A site that mixes greasy, aromatic and charged groups poses a double problem for a binder: it must cover the nonpolar surface closely without stranding a polar group away from water. The target here, a bacterial Dabb family protein, presented such a mixture across its helices and strands.

Target sequence: MRSVFLVGALTLSGCAISAEADPVQAPHLTHSVFFELHDKDDAAVQALVEGCYEYLAPHEGIVYFSAGPRHADYQREVNDLGFDVALTIVFESTAAQDAYQVTEPHLQFIEEFNSNWASVRVFDSLAPAPTGD

The starting design was a minibinder of 92 residues.

Starting sequence: DDDERDRDVAYVVWNPETGTFRFRPRADDLSEEEAREVYRVMKKYMEELMERYKKRGRIKLYEFVKSMLEKMEEAYRNDPDGVSFLIMLFNV

Structure prediction before any mutation:
Amino acid sequence: MRSVFLVGALTLSGCAISAEADPVQAPHLTHSVFFELHDKDDAAVQALVEGCYEYLAPHEGIVYFSAGPRHADYQREVNDLGFDVALTIVFESTAAQDAYQVTEPHLQFIEEFNSNWASVRVFDSLAPAPTGD
Amino acid sequence: DDDERDRDVAYVVWNPETGTFRFRPRADDLSEEEAREVYRVMKKYMEELMERYKKRGRIKLYEFVKSMLEKMEEAYRNDPDGVSFLIMLFNV
């Protein structure tokens, strides 16, 4: 038996019962992806952004979805300028991200766009809800 | 410093009961046995995908999965002790 992740079924029950208004019940996973492109013209940037929304946004378990070009006006010392498109997805759980990673639409997205990716950086972080204080 | 790939490589663990994968962010938690099991599982999964896409006439996806499998096989052949064979493409 390999690693098993069956929390989804149990969390359905827990979510209904946990209506205590305590936001600390389950961590969300924030999945941040930064693409640097070989071809950076506006059409290529737009195509990747549209691809993110077409292929990736319809996935189950997404609580927040955003994709867009780097905002060129923000060039402070601490601004990282080494990307052209950012994708941010907040999943309701790590299980939701795991399921997303193996779907056919996700693979279609990668197949269609990966040839223009000069680099890809991925940052995954847990996002516990704020405490009720 | 020559082990940068080991530090940055994600790996995938298949759960056949749920049909899901679990990605781990770092390789240093895998034993050699676990790494071999990840390789066997991912290879089988990719081979099943290739068969499905071939049957459905999805030639571009078939060729893409074949390319990923070849890269994973090469990475594993070069470093069978670690997670160098893990596929980064599933991390987007």
């Amino acid at each position: 038996m390999r690693s098993v992740f069956l929390v989804g079924a149990l969390t359905l029950s827990g979510c209904a019962i946990s209506a205590e208004a305590d936001p600390v019940q389950a961590p969300h996973l924030t999945h941040s992806v930064f693409f640097e492109l070989h071809d950076k013209d506006d059409a290529a940037v737009q195509a990747l952004v549209e691809g993110c929304y077409e292929y990736l946004a319809p996935h189950e378990g997404i609580v927040y979805f955003s994709a867009g070009p780097r905002h060129a006006d923000y060039q402070r010392e601490v601004n990282d300028l080494g990307f052209d498109v950012a994708l941010t997805i907040v999943f309701e759980s790590t299980a939701a991200q795991d399921a997303y990673q193996v779907t056919e639409p996700h693979l279609q997205f990668i197949e269609e766009f990966n040839s223009n990716w000069a680099s890809v950086r991925v940052f995954d972080s847990l996002a516990p809800a704020p405490t009720g204080d | 410093d020559d082990d940068e790939r080991d530090r940055d490589v994600a790996y995938v663990v298949w759960n056949p009961e749920t049909g899901t994968f679990r990605f781990r962010p770092r390789a240093d938690d895998l034993s050699e046995e676990e790494a071999r099991e990840v390789y066997r599982v991912m290879k089988k999964y990719m081979e099943e995908l290739m068969e499905r896409y071939k049957k459905r006439g999805r030639i571009k996806l078939y060729e893409f999965v074949k390319s990923m499998l070849e890269k994973m096989e090469e990475a594993y052949r070069n470093d069978p002790d670690g997670v160098s064979f893990l596929i980064m493409l599933f991390n987007v």

All structures and outcomes described here were predicted by a model, and none was measured in an experiment. Mutations were always in the binder, and each trial was compared with the parent, the best design up to that point.

## Trial 1: Three loop positions and Leu89

Asn15→Asp/Thr18→Lys/Phe23→Leu/Leu89→Val changed three loop residues and one in helix 3. None had known contacts, because the starting design could not be placed reliably on the target. The predicted effect was neutral, and the parent stayed. The variant also lacked a dependable binding mode, so little could be learned about any one position.

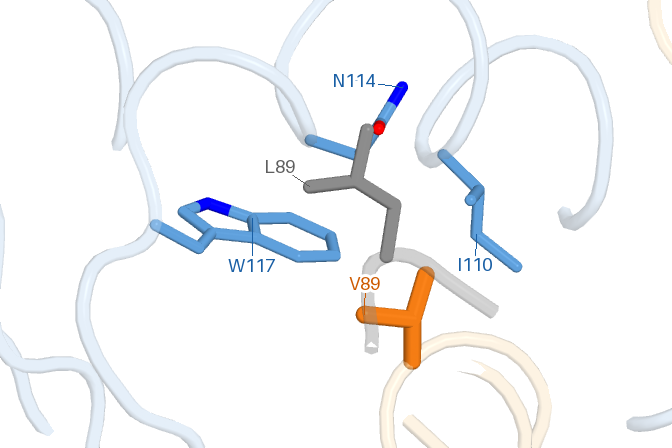
Leu89→Val near the target's Ile110, Asn114 and Trp117, with the old side chain gray, the new one orange and target residues blue. Here and below, any dashes link polar atoms that lie close in one sampled model; the description keeps to bonds found in a majority of the models.

## Trial 2: Met68

Met68→Lys put a charge in place of a nonpolar side chain in helix 2, again with no established contacts. Predicted binding was weaker, and the mutation was dropped. Neither design had a well-defined interface, which left the loss unexplained.

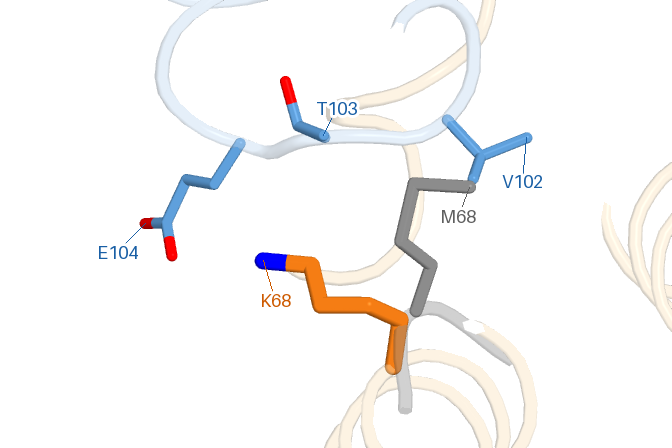
Met68→Lys near the target's Val102, Thr103 and Glu104, with the parent laid onto the variant's pose.

## Trial 3: Lys60

Lys60→Arg exchanged one cation for another in helix 2, where the lysine had no assignable partner. The mutation was predicted to be tolerated, without displacing the parent. Arg60 did lie against the target's Glu111 and form a salt bridge with it. A guanidinium group pairs well with a carboxylate, but this pairing alone brought no clear gain.

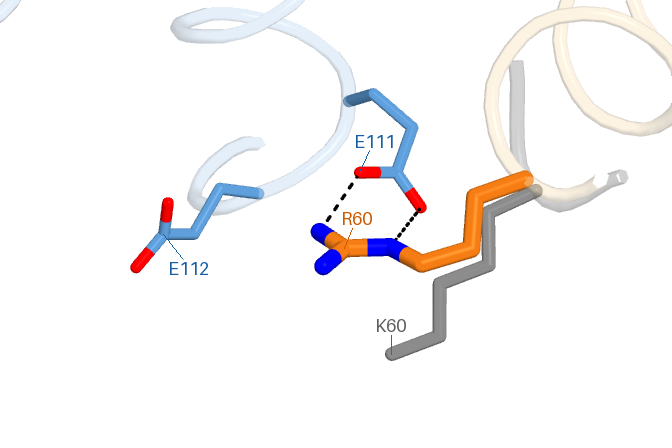
Lys60→Arg beside the target's Glu111 and Glu112.

## Trial 4: Positions 53, 58, 60 and 92

Tyr53→Met/Arg58→Asn/Lys60→Arg/Val92→Ala altered helix 1, the following loop, helix 2 and the C-terminus of the still unplaced parent. Predicted binding was stronger, and this variant became the parent.

It had a defined interface. Met53 packed against the target's Glu104 and Leu107, Asn58 touched and hydrogen-bonded to Glu104, and Arg60 paired with Glu111. Ala92 nestled against the target's Phe35 and Trp117, while its backbone hydrogen-bonded to His31 and Tyr100. A smaller terminal side chain may have let that backbone reach its partners. No single mutation could be credited, although Lys60→Arg had already proved insufficient alone.

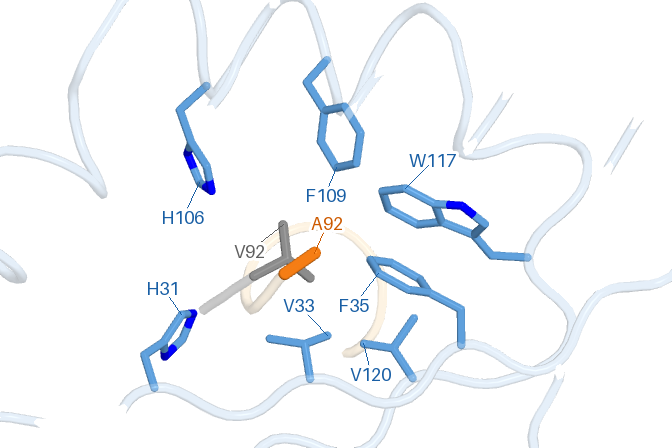
Val92→Ala among target residues including His31, Val33, Phe35 and Trp117.

## Trial 5: Ile59

Ile59→Lys replaced a helix 2 residue that had no consistent contact with the target. The mutation was predicted to be advantageous and was carried forward. Lys59 found no lasting partner either, but the binder shifted and its Phe64 gained contact with the target's Asn114. The benefit was presumably indirect, perhaps because lysine suits a helix and a watery environment better than isoleucine does.

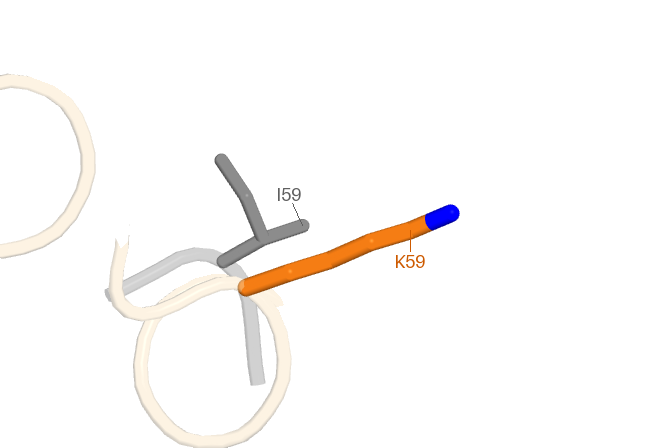
Ile59→Lys, with no target residue near enough to draw.

## Trial 6: Leu89

Leu89→Val, now made alone, shortened a helix 3 side chain that rested on the target's Ile110, Asn114 and Trp117. By the model, the variant was far less likely to bind, and it was discarded. It no longer settled into a reliable position. Valine probably could not span the patch that leucine covered, and its branching next to the backbone is less favorable in a helix. The same mutation had gone unnoticed in trial 1, where there was no defined interface to lose.

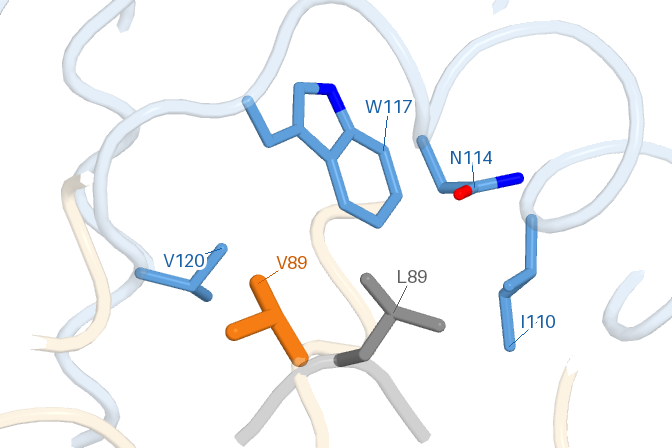
Leu89→Val laid onto the parent's pose, near the target's Ile110, Asn114, Trp117 and Val120.

## Trial 7: Arg22 and helix 2

Arg22→Gly/Arg60→Leu/Leu61→Tyr/Phe64→His changed a loop arginine near the target's like-charged Arg2, along with three helix 2 residues. Arg60 had bonded to the target's Gln108 and Glu111. Leu61 had packed on Leu107, Gln108 and Glu111, and Phe64 on Leu107, Ile110, Glu111 and Asn114.

The predicted effect was strongly negative, and the parent was retained. No dependable interface remained. Any relief of repulsion was probably outweighed by losing the salt bridge and adding polar groups to a nonpolar face, though the causes could not be separated.

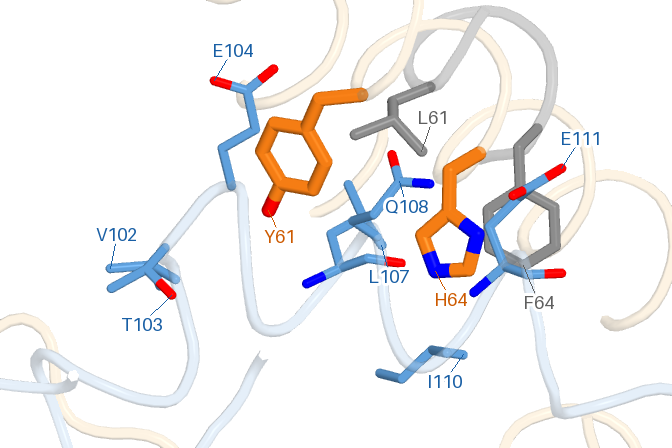
Leu61→Tyr/Phe64→His laid onto the parent's pose, near target residues including Leu107, Gln108, Ile110 and Glu111.

## Trial 8: Positions in all three helices

Arg56→Glu/Leu61→Val/Phe64→Gln/Met88→Phe replaced the salt-bridge partner of the target's Glu104, the helix 2 pair that covered Leu107, and a methionine touching Val120. Together these were predicted to be severely damaging, and none was kept. The binder could no longer be placed with confidence. In the parent's arrangement, Glu56 would face another carboxylate, while Val61 and Gln64 would offer less nonpolar surface. Any of the four mutations could have contributed.

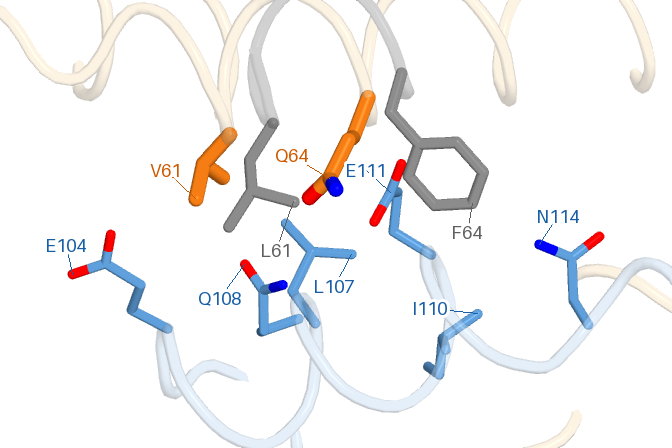
Phe64→Gln/Leu61→Val laid onto the parent's pose, near target residues including Leu107, Ile110, Glu111 and Asn114.

## Trial 9: Ala92

Ala92→Lys enlarged the terminal residue, which had sat against the target's Phe35 and Trp117 with its backbone bonded to His31 and Tyr100. Predicted binding was much weaker, so alanine stayed. The variant had no trustworthy binding mode. A long, charged side chain probably found neither room nor solvation in this aromatic recess, and may have pulled the backbone from its partners.

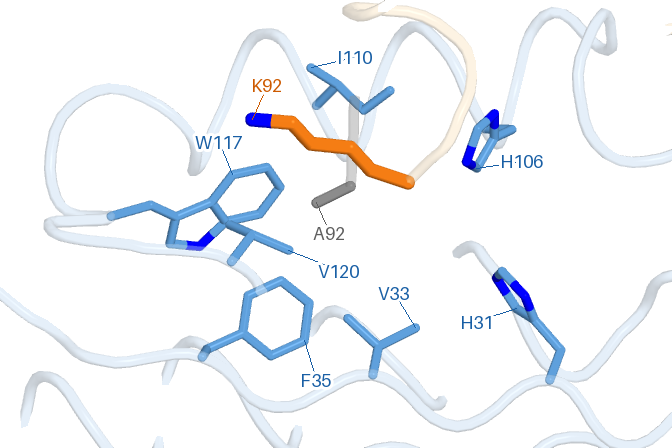
Ala92→Lys near target residues including His31, Val33, Phe35 and Trp117.

## Trial 10: Leu49

Leu49→Gln introduced an amide where helix 1 leaned on the target's Val102. The predicted effect was negative, and the parent stood.

Gln49 only grazed Val102, and the binder moved. Its Tyr45 lost a hydrogen bond to the backbone of the target's Gln101, Arg52 left Val102, and Met53 left Leu107. New contacts, from the binder's Arg22, Arg60 and Asn91 to the target's Asp98, Glu111 and Gln101 respectively, did not compensate. Leucine's nonpolar contact had apparently helped seat the whole helix.

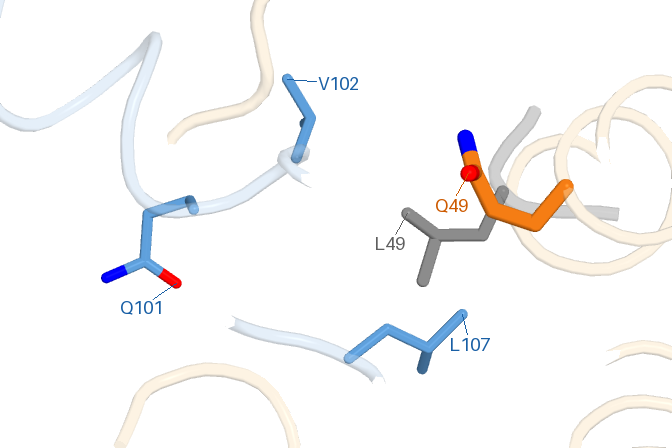
Leu49→Gln beside the target's Gln101, Val102 and Leu107.

## Trial 11: Helix 2 and Phe90

Arg60→Asn/Leu61→Arg/Phe64→Ile/Phe90→Ile changed the partner of the target's Gln108 and Glu111, together with three residues that converged on its Leu107. The model rated this variant much less likely to bind, and it was set aside. No reliable pose emerged. Bringing a charge toward Leu107 while removing two aromatic rings plausibly broke up a nonpolar cluster, although no one mutation could be blamed.

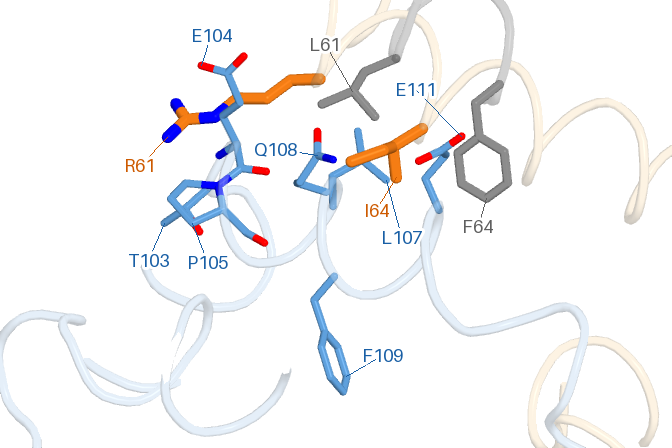
Leu61→Arg/Phe64→Ile laid onto the parent's pose, near target residues including Glu104, Leu107, Gln108 and Glu111.

## Trial 12: Met88

Met88→Leu substituted a branched side chain for the flexible one that lay on the target's Val120. The mutation was predicted to be damaging and was not adopted. The binder shifted, leaving Leu88 in only glancing contact with the target's Ser3 and Val4. Nonpolar character was evidently not enough here, and leucine's shape may have fitted poorly against the strand.

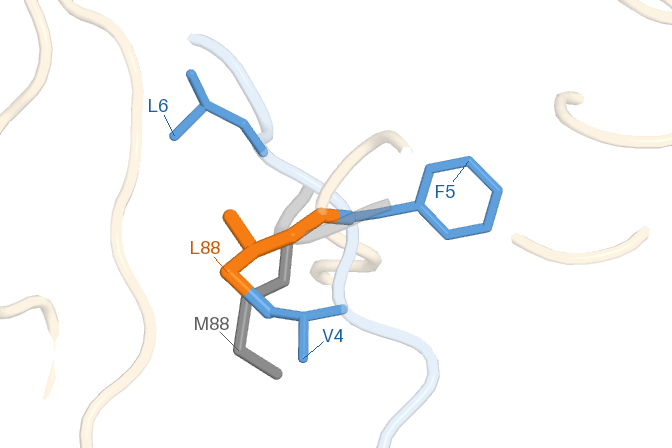
Met88→Leu near the target's Val4, Phe5 and Leu6, with the parent laid onto the variant's pose.

## Trial 13: Asp8 and three arginines

Asp8→Tyr/Arg22→Asn/Arg24→Asn/Arg60→Met altered three loop residues and one in helix 2. Asp8 and Arg24 had no persistent target contacts, Arg22 lay near the target's Arg2, and Arg60 engaged its Gln108 and Glu111. Predicted binding was far weaker, and the parent was unchanged. The defined interface disappeared. Methionine could not reproduce the polar bonds of Arg60, but the loop mutations might also have disturbed the binder's own structure.

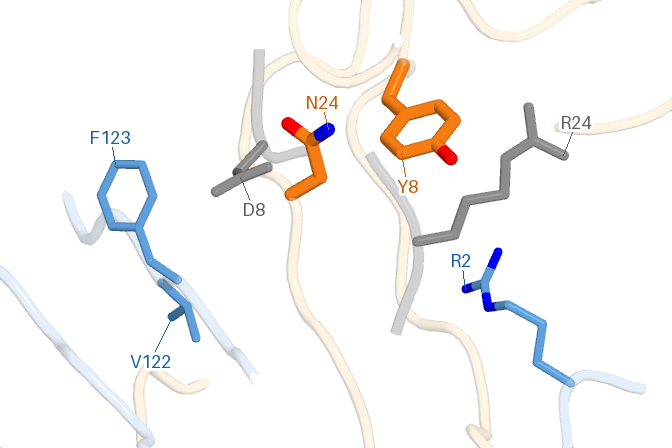
Asp8→Tyr/Arg24→Asn laid onto the parent's pose, near the target's Arg2, Val122 and Phe123.

## Trial 14: Met88 again

Met88→Asn placed a short amide at the helix 3 position that touched the target's Val120. The predicted effect was positive, and the variant became the parent.

Asn88 kept the contact and added a hydrogen bond to the backbone of Val120. Nearby, the binder's Phe85 gained packing on the target's Trp117, and Asn91 on Val122. An exposed strand offers backbone groups that an amide can satisfy but methionine and leucine side chains cannot, which probably explained the preference.

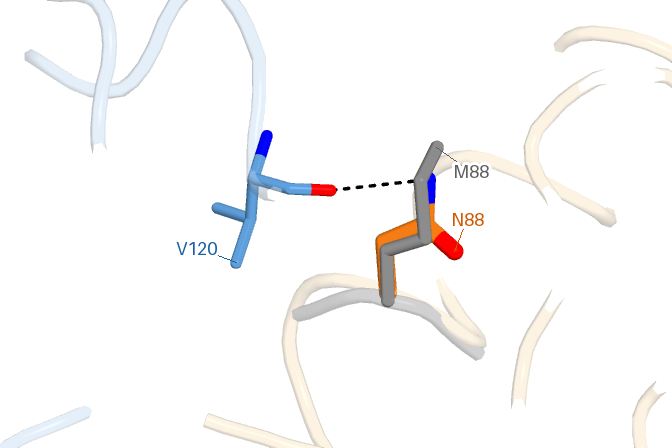
Met88→Asn beside the target's Val120.

## Trial 15: Arg60

Arg60→His replaced the salt-bridge partner of the target's Glu111 with a shorter, usually neutral ring. Predicted binding was about the same, and arginine was retained. His60 lay against Glu111 and hydrogen-bonded to it. A full positive charge therefore seemed dispensable, at least when another donor met the carboxylate.

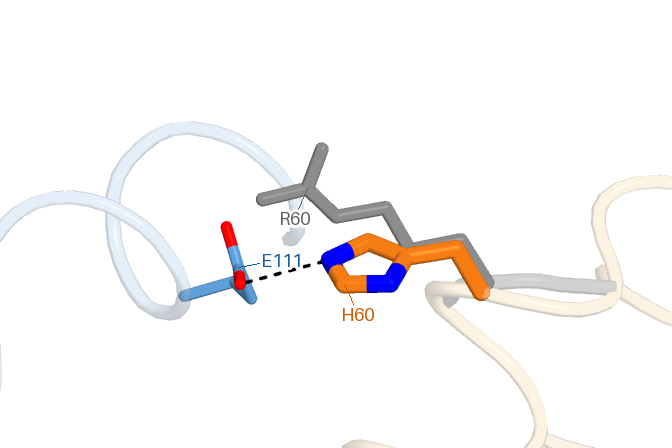
Arg60→His beside the target's Glu111.

## Trial 16: The N-terminal region and helix 3

Arg5→Pro/Val9→Thr/Phe85→Asp/Phe90→Glu changed two loop residues without steady target contacts and two phenylalanines, which packed on the target's Trp117 and Leu107 respectively. The combination was predicted to be highly damaging and was rejected. The model found no dependable placement. The two acids were the likeliest cause, since carboxylates are costly to strip of water against nonpolar surfaces, but neither was tested alone.

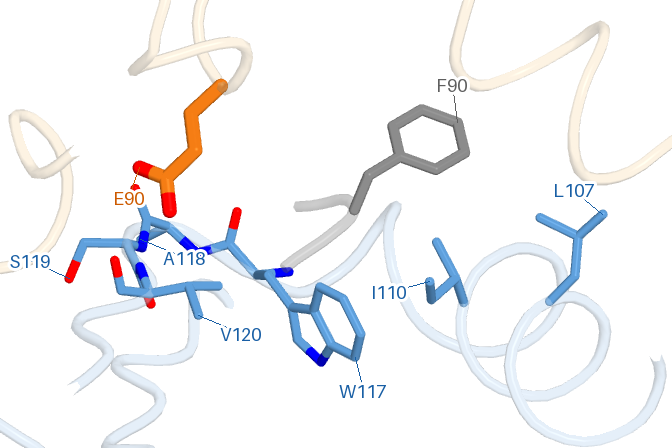
Phe90→Glu laid onto the parent's pose, near target residues including Leu107, Ile110 and Trp117.

## Trial 17: Phe23

Phe23→Tyr added a hydroxyl to a loop residue that only brushed the target's Val122. The mutation was predicted to be tolerated, but it offered no gain and was not kept. Tyr23 made no lasting contact, and the binder's Asn91 also lost its packing on Val122. These peripheral contacts apparently mattered little.

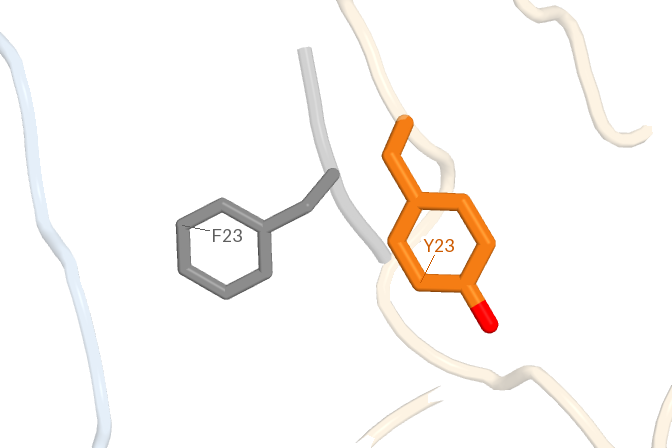
Phe23→Tyr, with the parent laid onto the variant's pose and no target residue near enough to draw.

## Trial 18: Thr18

Thr18→Lys, earlier part of trial 1, was made alone at a loop position with no regular target partner. By the model, the variant was more likely to bind, and it became the parent. Lys18 had no steady contact either, and the binder's Asn91 came away from the target's Val122. The contacts did not explain the improvement.

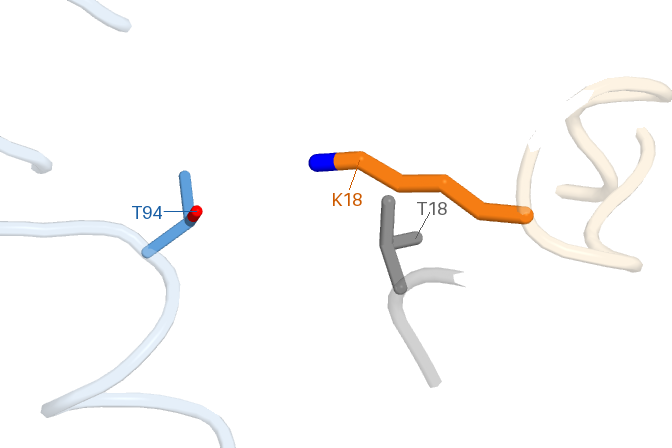
Thr18→Lys near the target's Thr94, with the parent laid onto the variant's pose.

## Trial 19: Phe85

Phe85→Leu exchanged the helix 3 ring that lay on the target's Trp117 for an aliphatic side chain. Predicted binding was weaker, and phenylalanine stayed. Leu85 held no consistent target contact, and the binder shifted. Added packing of its Tyr45 on the target's Val102, and of Asn91 on Val122, did not make up the loss. Leucine probably lacked the reach and flat face needed to meet the indole.

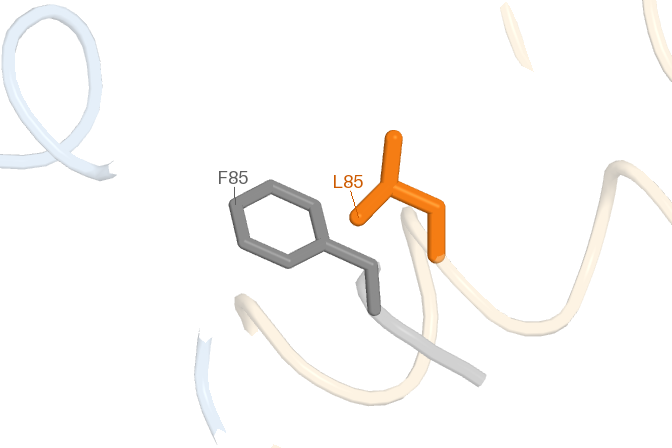
Phe85→Leu, with the parent laid onto the variant's pose and no target residue near enough to draw.

## The resulting design

The best design came from trial 18 and carried Thr18→Lys/Tyr53→Met/Arg58→Asn/Ile59→Lys/Lys60→Arg/Met88→Asn/Val92→Ala. Its predicted binding was far stronger than that of the starting design, and its interface was modelled with confidence.

Final sequence: DDDERDRDVAYVVWNPEKGTFRFRPRADDLSEEEAREVYRVMKKYMEELMERMKKRGNKRLYEFVKSMLEKMEEAYRNDPDGVSFLINLFNA

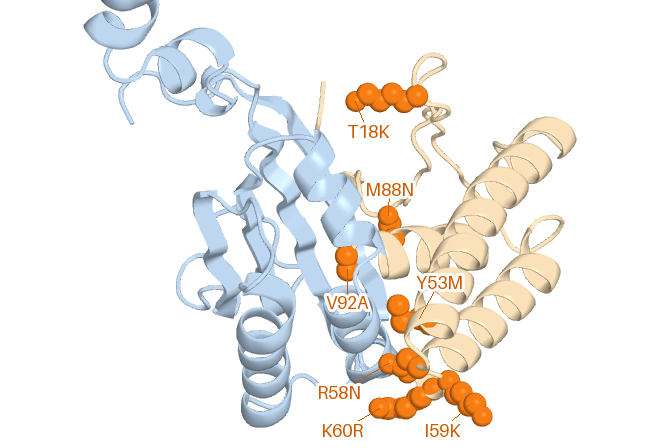
The final complex, with the target pale blue, the binder pale orange and side chains that differ from the start shown as orange spheres.

The predictions favored close nonpolar cover of the target's helical surface. The binder's Met53, Leu61, Phe64, Val65 and Phe90 gathered around the target's Leu107, and Leu49 rested on Val102. The target's Ile110, Asn114 and Trp117 were best served by leucine at binder position 89, with an aromatic ring at 85 for Trp117. The support for Leu49, Phe85 and Leu89 came from single mutations, whereas that for Leu61, Phe64 and Phe90 came only from combinations.

Polar groups were favored where they had specific partners. The binder's Arg56 and Asn58 met the target's Glu104, arginine or histidine at 60 met Glu111, and Tyr45 and Asn88 bonded to the backbones of Gln101 and Val120. A small residue at 92 fitted against the target's Phe35 and Trp117, with the binder's terminal backbone bonded to His31 and Tyr100. Lysines at binder positions 18 and 59 helped without steady target contact.

The predictions argued against shortening Leu89, making position 49 polar, and using leucine at 85 or 88 or a long, charged residue at 92. Less directly, they warned against putting charges into the cluster around the target's Leu107 or leaving its glutamates without complementary partners.